Designing an antibody against a TRAM domain-containing protein

A tyrosine on one strand of the target, a TRAM domain-containing protein from Methylogaea oryzae, lies within reach of both chains of the starting antibody Fv. Its ring offers a surface for packing, and its hydroxyl a partner for hydrogen bonds. All structures and outcomes here come from computation, not from experiment.

Target: MAQLTERPEMGTRIRVIAAGKYQGWTGYVAGPSYIPGEEAYVKVRVSKSAASGLQEIKVAWAAGLEKLEEAR

Starting design: VH: EVQLQQSGPGLVKPSQTLSLTCAISGDSISSSSIDWNWIRQSPSRGLEWLGRTYYDSRWHNDYAVSVKSRITINPDTSKNQFSLQLNSVTPEDTAVYYCARGIELITRNGEYLVIDVWGQGTMVTVSS VL: QAVVTQPASVSGSPGQSITISCTGTSSDLGARIAVSWYQQHPGKAPKLIIYENKRRPSGISYRFSGSKSGNTASLTISGLQAEDEANYYCSSYNGGISFGGGTKVTVL

Predicted starting complex, target first:
Amino acid sequence: MAQLTERPEMGTRIRVIAAGKYQGWTGYVAGPSYIPGEEAYVKVRVSKSAASGLQEIKVAWAAGLEKLEEAR
Amino acid sequence: EVQLQQSGPGLVKPSQTLSLTCAISGDSISSSSIDWNWIRQSPSRGLEWLGRTYYDSRWHNDYAVSVKSRITINPDTSKNQFSLQLNSVTPEDTAVYYCARGIELITRNGEYLVIDVWGQGTMVTVSS
Amino acid sequence: QAVVTQPASVSGSPGQSITISCTGTSSDLGARIAVSWYQQHPGKAPKLIIYENKRRPSGISYRFSGSKSGNTASLTISGLQAEDEANYYCSSYNGGISFGGGTKVTVL
């Protein structure tokens, strides 16, 4: 549960903390948002649970994502 | 580059159904985080969002309250198009109709829809 | 449905800065509500110029800037040019899109 202070790299494990439908969903950064000139958003693949499929959404990384720590 | 090409008749009689089609090039109608919208514009009402269709595990629709009882927006994945049907039209439905691509962004405060590509517009007159 | 209010018209001379306001209630334009701005020249479709209060899409001149404070969003056009003469619409999103009534910008 770490605050992101820079744009996360592809593969970074994340949880959605943005309010709304996807809050609490987990997954990973899948690449840039592909909105021209936009650096504040990243594309992530996330799911509600291990049993559900991944969805691809564009999230504001600084305020909308938190980094998941590696398991020990 | 994404382009939206509209088609459909420009004159509709009162009480009939207004029908328009929007063909999408440069994107897929089932693209994630993308919504497909209809918006109309008239001198008396200005710009008015009518509704959207989008794919999220299944097809969803959201319609503006003002037209919810009369509107249908349908995707056609085989043609990469979506349509507008507005039933029981009156002269107050006279407007320029636009199809439009919306991008869903997840901000800290939730979902936000931004319209980034507009079709060319279709002037529809409802008159006897 | 949200109601967002704009002045009917604003004018300025070439080179000046002008500001267009967009105002609503807390539920329509409060701190959690993001605002977009669209430019529309006569006979053309609207064009996105500002989103999420202040972000500028690629290809939009830096002369256009947006801000939001309280229940008021503002679009500022600096270095006003003849081609800026158009209608400008704010919009907000809260389950659906609501548009302001539009502001006609006249370049004197």
């Amino acid at each position: 549960m770490a605050q992101l202070t820079e744009r996360p790299e592809m593969g970074t494990r994340i949880r959605v903390i943005a309010a709304g439908k996807y809050q609490g969903w987990t997954g990973y950064v899948a690449g840039p948002s592909y909105i021209p000139g936009e650096e504040a958003y990243v594309k992530v693949r996330v799911s509600k649970s291990a049993a559900s499929g991944l969805q691809e959404i564009k999230v504001a990384w600084a305020a909308g994502l938190e980094k998941l720590e590696e398991a020990r | 580059e994404v382009q939206l090409q509209q088609s459909g008749p420009g004159l509709v009689k009162p009480s009939q159904t207004l029908s328009l089609t929007c063909a999408i090039s440069g994107d897929s109608i089932s693209s994630s985080s993308i919504d497909w919208n209809w918006i109309r514009q008239s001198p008396s009402r200005g710009l008015e969002w009518l509704g959207r269709t989008y794919y999220d595990s299944r097809w969803h629709n959201d319609y503006a309250v003002s037209v919810k009882s009369r509107i249908t927006i349908n995707p056609d994945t085989s043609k990469n198009q979506f349509s507008l049907q507005l039933n029981s039209v009156t002269p107050e439905d006279t407007a320029v109709y636009y199809c439009a691509r919306g991008i869903e962004l997840i901000t800290r405060n939730g979902e936000y829809l931004v319209i980034d590509v507009w079709g060319q517009g279709t002037m529809v007159t409802v008159s006897s | 449905q949200a109601v967002v209010t704009q002045p009917a018209s604003v004018s300025g001379s070439p080179g000046q800065s002008i500001t267009i306001s967009c105002t609503g209630t807390s539920s329509d334009l409060g701190a959690r509500i993001a605002v977009s701005w669209y430019q529309q020249h006569p006979g053309k479709a609207p064009k996105l110029i500002i989103y999420e209060n202040k972000r500028r899409p690629s290809g939009i001149s830096y002369r256009f800037s947006g801000s939001k404070s309280g229940n008021t969003a503002s679009l500022t056009i600096s270095g006003l040019q003849a081609e800026d003469e158009a209608n400008y619409y704010c919009s907000s999103y809260n389950g659906g899109i609501s548009f302001g009534g539009g502001t006609k910008v006249t370049v004197l």

Antibody residues are marked HC (heavy chain) or LC (light chain) and numbered sequentially along each chain. Unmarked residues, such as that tyrosine, Tyr41, belong to the target. HC CDR3 lies along the strand from Ile57 to Ala60 and reaches the loop from Ala19 to Tyr22, while the LC meets Pro36, Glu38 and Tyr41. Each design is made from, and compared with, the current lead, initially the starting design.

1. Problem: HC Gly110 in CDR3 grazes Ala19, and framework LC Tyr51 hydrogen-bonds to Glu38. What happens with tryptophan in place of HC Gly110 and valine in place of LC Tyr51? Solution: The design is a far poorer predicted binder, with no reliable placement on the target. Valine cannot make the tyrosine's hydrogen bond, and tryptophan may not fit where glycine sits.

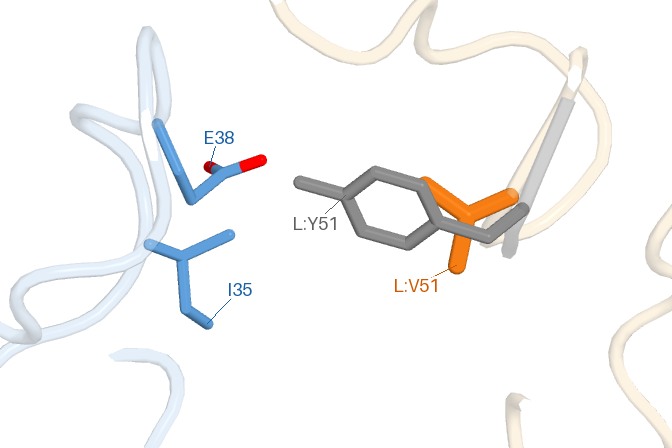
Valine in place of LC Tyr51, overlaid on the earlier pose near Ile35 and Glu38, with the old side chain gray, the new one orange and target residues blue. In every panel, a dashed line is a polar contact in that particular model; the text follows the consensus of the predictions, so the two can differ.

2. Problem: HC Asp56 in CDR2 forms a salt bridge with Lys21 and hydrogen-bonds to Gln55. In CDR3, HC Ile106 rests against Tyr22, Ile57, Lys58 and Val59, with backbone bonds to Lys58 and Ala60. HC Arg108 touches Ala63 and bonds backbone to backbone with Ala19. How do asparagine, valine and lysine, respectively, fare in their places? Solution: They are predicted to strengthen binding, and this becomes the current lead. HC Asn56 loses the salt bridge but holds Gln55, HC Val106 gives up only the packing against Lys58, and HC Lys108 keeps the arginine's contacts. These contacts do not explain the gain.

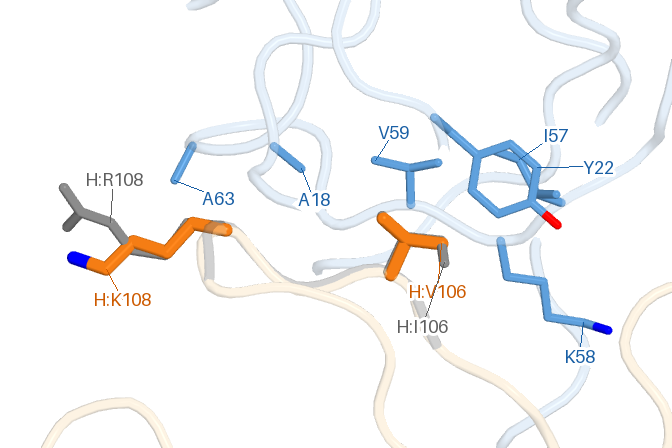
Valine in place of HC Ile106 and lysine in place of HC Arg108, with Tyr22, Ile57, Val59 and Ala63.

3. Problem: HC Ser33 in CDR1 hydrogen-bonds to the Glu56 backbone and touches Lys58, while HC Asn109 skims Ala19. What follows from tyrosine in place of HC Ser33 and methionine in place of HC Asn109? Solution: Predicted binding weakens sharply, and the complex cannot be modelled with confidence. A serine so close to the target's backbone may leave no room for a ring.

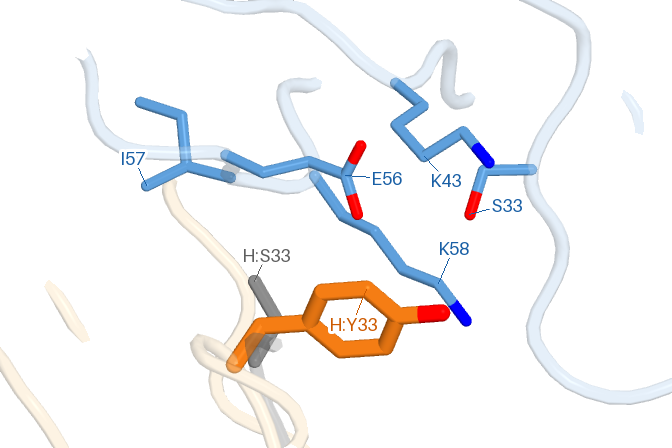
Tyrosine in place of HC Ser33, with Lys43, Glu56 and Lys58.

4. Problem: HC Asn56 bonds to Gln55, and HC Glu111 in CDR3 bonds to the Lys21 backbone while lying against Lys21 and Tyr22. What if they become glutamine and proline, respectively, with tyrosine again in place of HC Ser33 beside Glu56? Solution: This is a much poorer predicted binder, without a dependable pose. The recurring tyrosine is a suspect, but proline also removes a hydrogen-bonding side chain and constrains the loop.

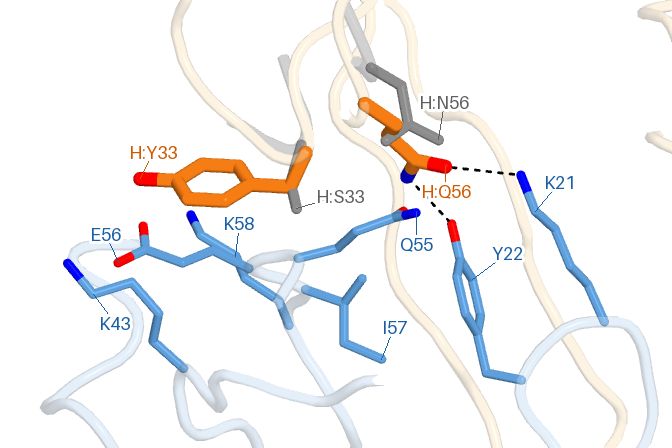
Tyrosine in place of HC Ser33 and glutamine in place of HC Asn56, with Lys21, Gln55 and Glu56.

5. Problem: HC Leu105 in CDR3 nestles among Ile35, Tyr41 and Lys58, and HC Ser57 in CDR2 brushes Gln55. What is the effect of tyrosine in place of HC Leu105 and asparagine in place of HC Ser57? Solution: The pair is predicted to weaken binding greatly, and no trustworthy pose emerges. A rigid ring may fit poorly in the space leucine fills.

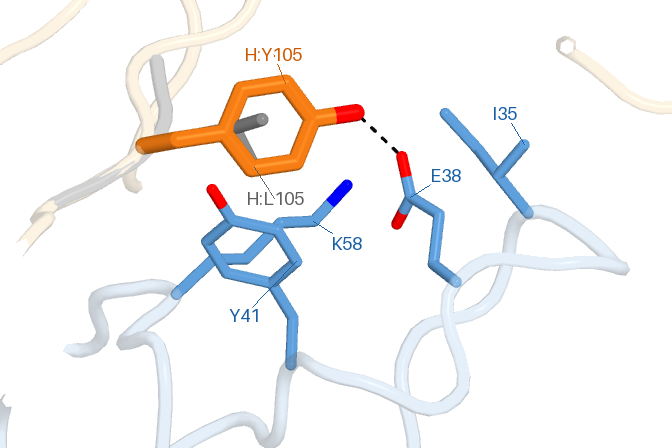
Tyrosine in place of HC Leu105, with Ile35, Tyr41 and Lys58.

6. Problem: HC Val106 sits against Tyr22, Ile57 and Val59, and HC Lys108 meets Ala19 and Ala63. How does the design respond to isoleucine in place of HC Val106 and tryptophan in place of HC Lys108? Solution: It is a far poorer predicted binder. Both positions keep their contacts and isoleucine regains Lys58, but LC Ser58 slips off Pro36. The bulkier pair may shift the antibody's seating.

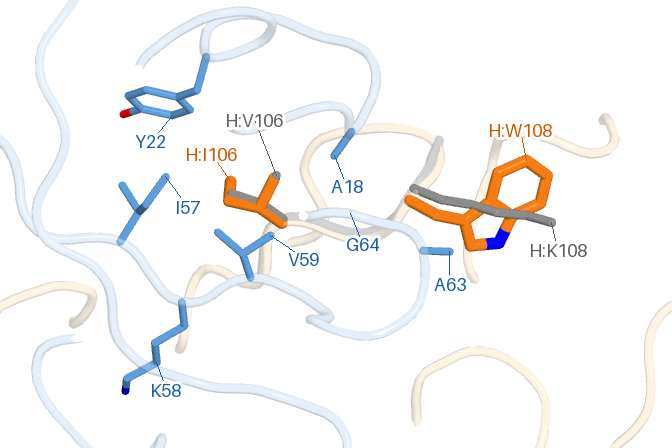
Isoleucine in place of HC Val106 and tryptophan in place of HC Lys108, with Tyr22, Lys58 and Ala63.

7. Problem: HC Ser57 skims Gln55, HC Val106 lies along the Ile57 strand, and HC Glu111 holds the Lys21 backbone. What do leucine, tryptophan and leucine, respectively, do in their places? Solution: Predicted binding falls steeply. HC Leu57 leans on Gln55 and HC Trp106 adds Gly20 and Lys58, but HC Leu111 has no lasting contact. The hydrogen bonds from HC Asn56 to Gln55 and HC Gly110 to Ala19 also vanish, so extra packing apparently fails to repay lost polar contacts.

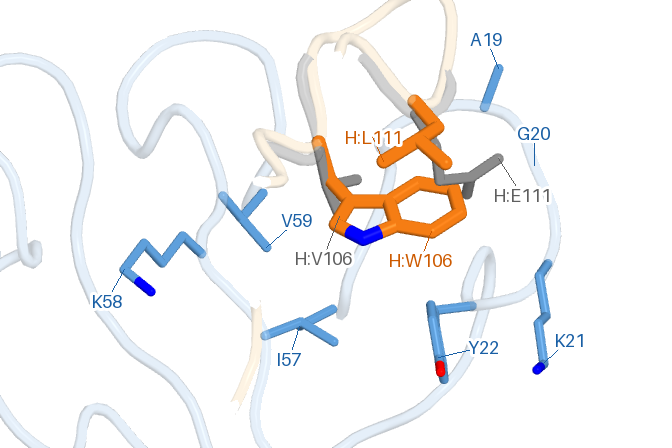
Tryptophan in place of HC Val106 and leucine in place of HC Glu111, with Gly20, Lys21 and Tyr22.

8. Problem: HC Ser32 in CDR1 hydrogen-bonds to Glu56, while HC Gly110 and LC Ser58 in CDR2 make backbone bonds to Ala19 and Pro36, respectively. What comes of glycine in place of HC Ser32, isoleucine in place of HC Gly110 and threonine in place of LC Ser58? Solution: The result is a much poorer predicted binder whose position is uncertain. Glycine lacks serine's hydroxyl, and a branched residue may distort the loop beside Ala19.

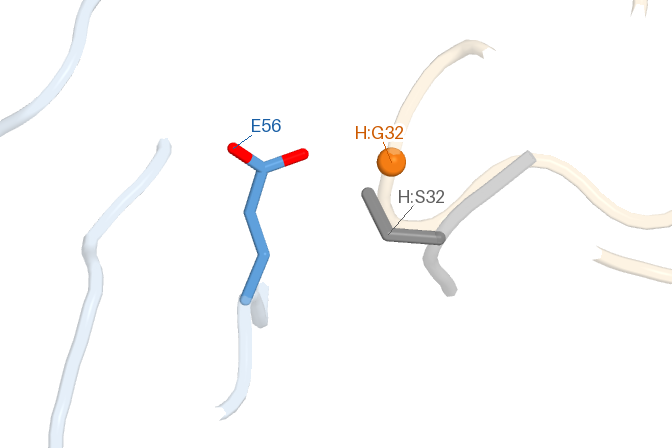
Glycine in place of HC Ser32, with Glu56.

9. Problem: HC Leu105 touches Ile35, Tyr41 and Lys58, and HC Val106 touches Tyr22, Ile57 and Val59. What happens with tryptophan in place of HC Leu105 and isoleucine in place of HC Val106? Solution: These are predicted to weaken binding severely, leaving no credible pose. Isoleucine docks in the starting design, so the tryptophan is the likelier obstacle.

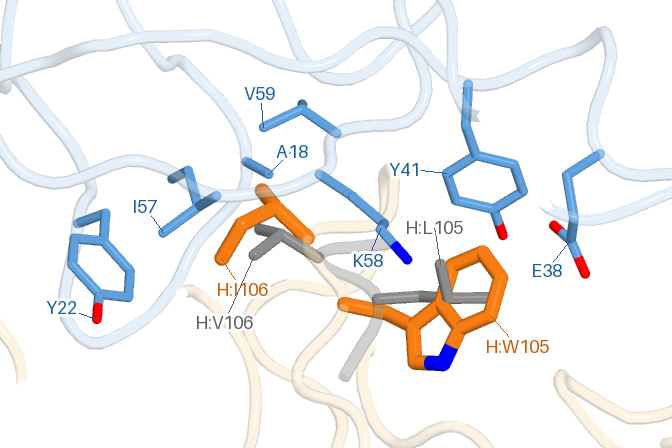
Tryptophan in place of HC Leu105 and isoleucine in place of HC Val106, with Tyr22, Tyr41 and Lys58.

10. Problem: HC Ser30 in CDR1 makes no consistent contact, and HC Thr107 in CDR3 only grazes Ala18, Ala19, Tyr41 and Ala60. What about threonine in place of HC Ser30 and glycine in place of HC Thr107? Solution: This is a better predicted binder and becomes the current lead. Neither position changes its contacts, but HC Tyr112 gains a hydrogen bond to Tyr41. Glycine may let the loop settle more comfortably.

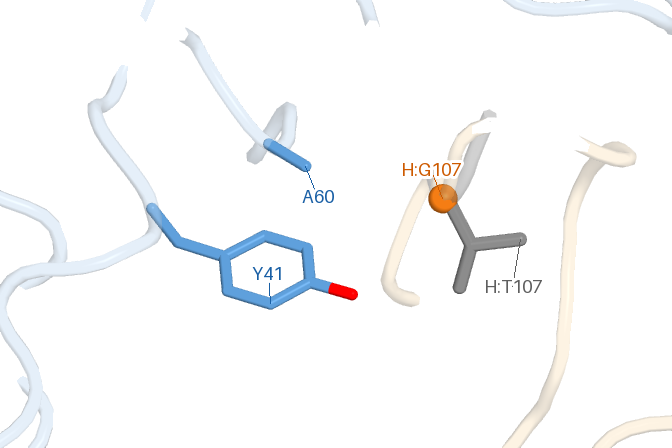
Glycine in place of HC Thr107, with Tyr41 and Ala60.

11. Problem: HC Gly107 lies lightly by Tyr41 and Ala60, and HC Lys108 meets Ala19 and Ala63. How do threonine in place of HC Gly107 and arginine in place of HC Lys108, both starting residues, perform? Solution: They are predicted to weaken binding greatly. Their own contacts are unchanged, but HC Tyr112 loses its bond to Tyr41. That bond comes and goes with the glycine, suggesting an indirect effect on loop shape.

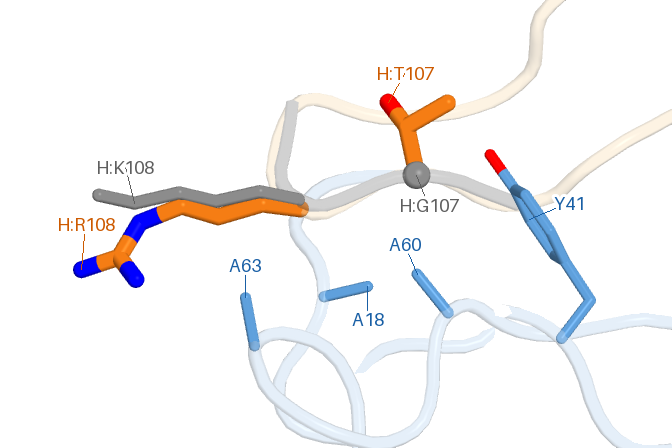
Threonine in place of HC Gly107 and arginine in place of HC Lys108, with Tyr41, Ala60 and Ala63.

12. Problem: HC Val106 pairs its backbone with Lys58 and Ala60, and HC Gly107 brushes Ala60. What results from proline in place of HC Val106 and alanine in place of HC Gly107? Solution: The design is a far poorer predicted binder and finds no convincing pose. Proline has no backbone NH to donate, which probably breaks the pairing with the strand.

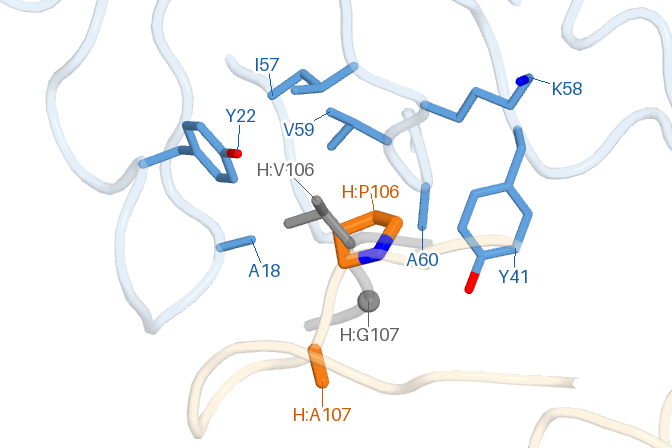
Proline in place of HC Val106 and alanine in place of HC Gly107, overlaid on the earlier pose near Lys58, Val59 and Ala60.

13. Problem: HC Leu105 rests among Ile35, Tyr41 and Lys58, and LC Tyr51 bonds to Glu38. What if phenylalanine stands in place of HC Leu105 and isoleucine in place of LC Tyr51? Solution: Predicted binding drops heavily. Phenylalanine keeps leucine's partners and HC Ile103 now presses on Lys58, but LC Ile51 loses touch with the target. The missing hydrogen bond plausibly contributes.

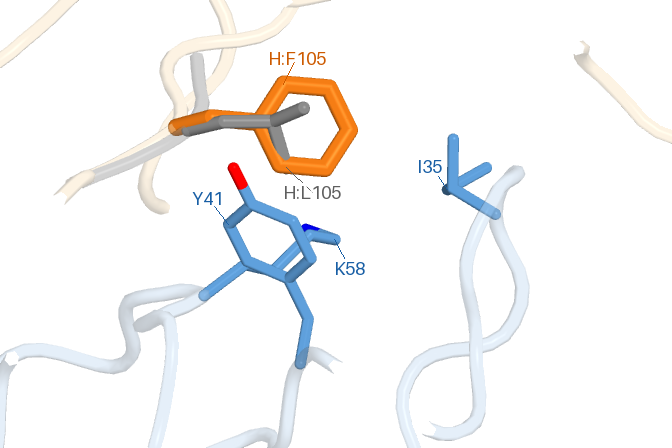
Phenylalanine in place of HC Leu105, with Ile35, Tyr41 and Lys58.

14. Problem: In CDR3, HC Ile103 grazes Ile35 and Lys58, HC Asn109 grazes Ala19, and HC Gly110 bonds to the Ala19 backbone. How do valine, leucine and lysine, respectively, behave in their places? Solution: They give a much poorer predicted binder with no assured placement. Every replacement of HC Gly110 has ended this way, hinting that the loop needs glycine here, though none is tested alone.

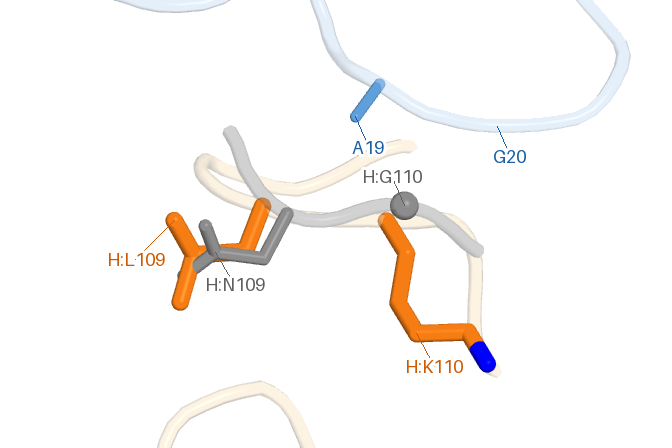
Leucine in place of HC Asn109 and lysine in place of HC Gly110, with Ala19 and Gly20.

15. Problem: HC Ile103 skims Ile35 and Lys58, which HC Leu105 contacts along with Tyr41. What follows from valine in place of HC Ile103 and phenylalanine in place of HC Leu105? Solution: The pair is predicted to weaken binding sharply. Valine settles against Lys58 and phenylalanine keeps leucine's partners, so the contacts offer no explanation. With LC Tyr51 intact this time, suspicion of the ring grows.

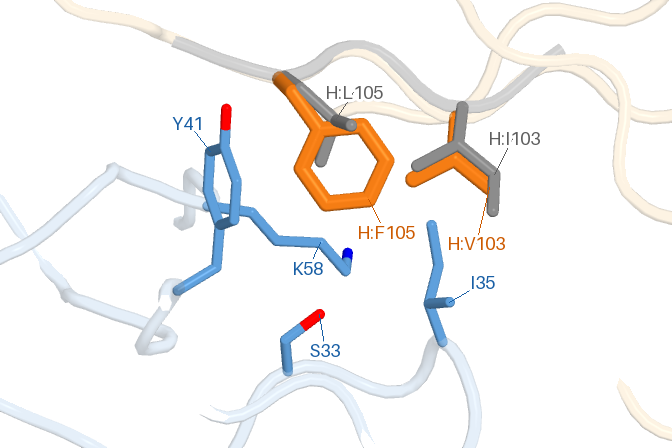
Valine in place of HC Ile103 and phenylalanine in place of HC Leu105, with Ile35, Tyr41 and Lys58.

16. Problem: HC Ser32 bonds to Glu56, and HC Glu111 lies across Gly20, Lys21 and Tyr22, bonding to the Lys21 backbone. What is the effect of glutamine in place of HC Ser32 and serine in place of HC Glu111? Solution: This is a poorer predicted binder. Glutamine still touches Glu56, now bonding to its backbone, while serine merely brushes Tyr22. It is probably too short to do glutamate's job.

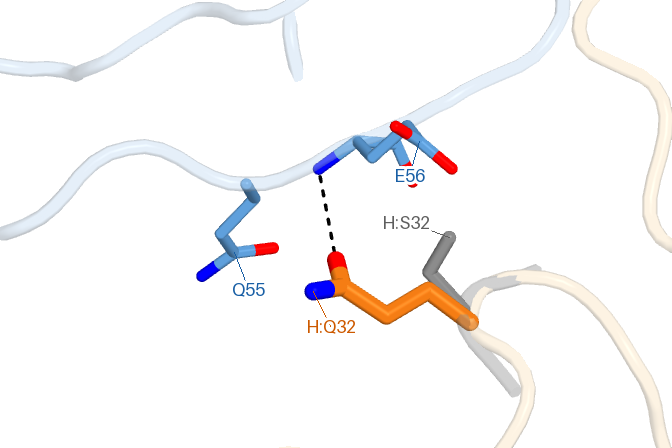
Glutamine in place of HC Ser32, with Gln55 and Glu56.

17. Problem: HC Asn109 skims Ala19, and HC Tyr112 in CDR3 hydrogen-bonds to Tyr41. What happens with tyrosine in place of HC Asn109 and phenylalanine in place of HC Tyr112? Solution: The substitutions are predicted to strengthen binding, making this the current lead. HC Tyr109 still only skims Ala19, while HC Phe112 trades the hydrogen bond for packing against Tyr41. Ring contact may matter more here than the hydroxyl, though either substitution could be responsible.

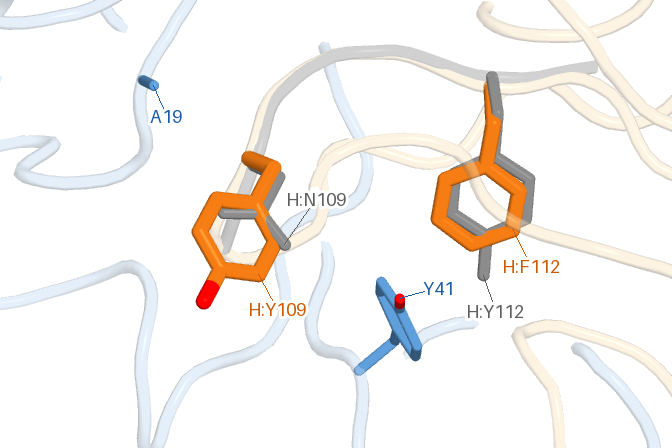
Tyrosine in place of HC Asn109 and phenylalanine in place of HC Tyr112, with Ala19 and Tyr41.

Design 17 is the best overall, a far better predicted binder than the start, with a confidently modelled interface. It carries HC Thr30, HC Asn56, HC Val106, HC Gly107, HC Lys108, HC Tyr109 and HC Phe112, and the LC is unchanged.

Final design: VH: EVQLQQSGPGLVKPSQTLSLTCAISGDSITSSSIDWNWIRQSPSRGLEWLGRTYYNSRWHNDYAVSVKSRITINPDTSKNQFSLQLNSVTPEDTAVYYCARGIELVGKYGEFLVIDVWGQGTMVTVSS VL: QAVVTQPASVSGSPGQSITISCTGTSSDLGARIAVSWYQQHPGKAPKLIIYENKRRPSGISYRFSGSKSGNTASLTISGLQAEDEANYYCSSYNGGISFGGGTKVTVL

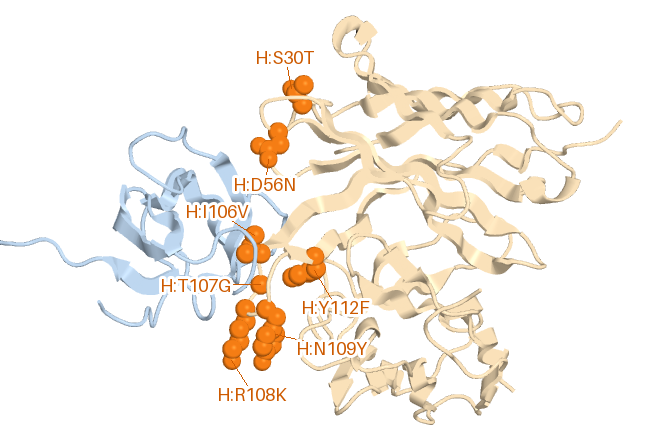
The final complex, with the target pale blue, the antibody pale orange and side chains that differ from the start as orange spheres.

Since substitutions always come in groups, single-position preferences remain inferences. The predictions favor an HC CDR3 that bonds backbone to backbone with the target, through HC Val106 to Lys58 and Ala60, and through HC Lys108 and HC Gly110 to Ala19. They favor compact aliphatic side chains at HC 105 and HC 106, glycine at HC 107 and HC 110, and a phenyl ring at HC 112 against Tyr41, with HC Ile103 beside Ile35. Around this core they keep polar partners: HC Ser32 and HC Ser33 for Glu56, HC Glu111 for the Lys21 backbone, LC Tyr51 for Glu38 and LC Glu52 for Tyr41, while LC Ser58 rests on Pro36. They disfavor designs with aromatic rings at HC 33, HC 105, HC 106 or HC 108, proline in the contacting stretch of HC CDR3, any replacement of HC Gly110, or side chains at HC 111 and LC 51 that cannot make the original hydrogen bonds.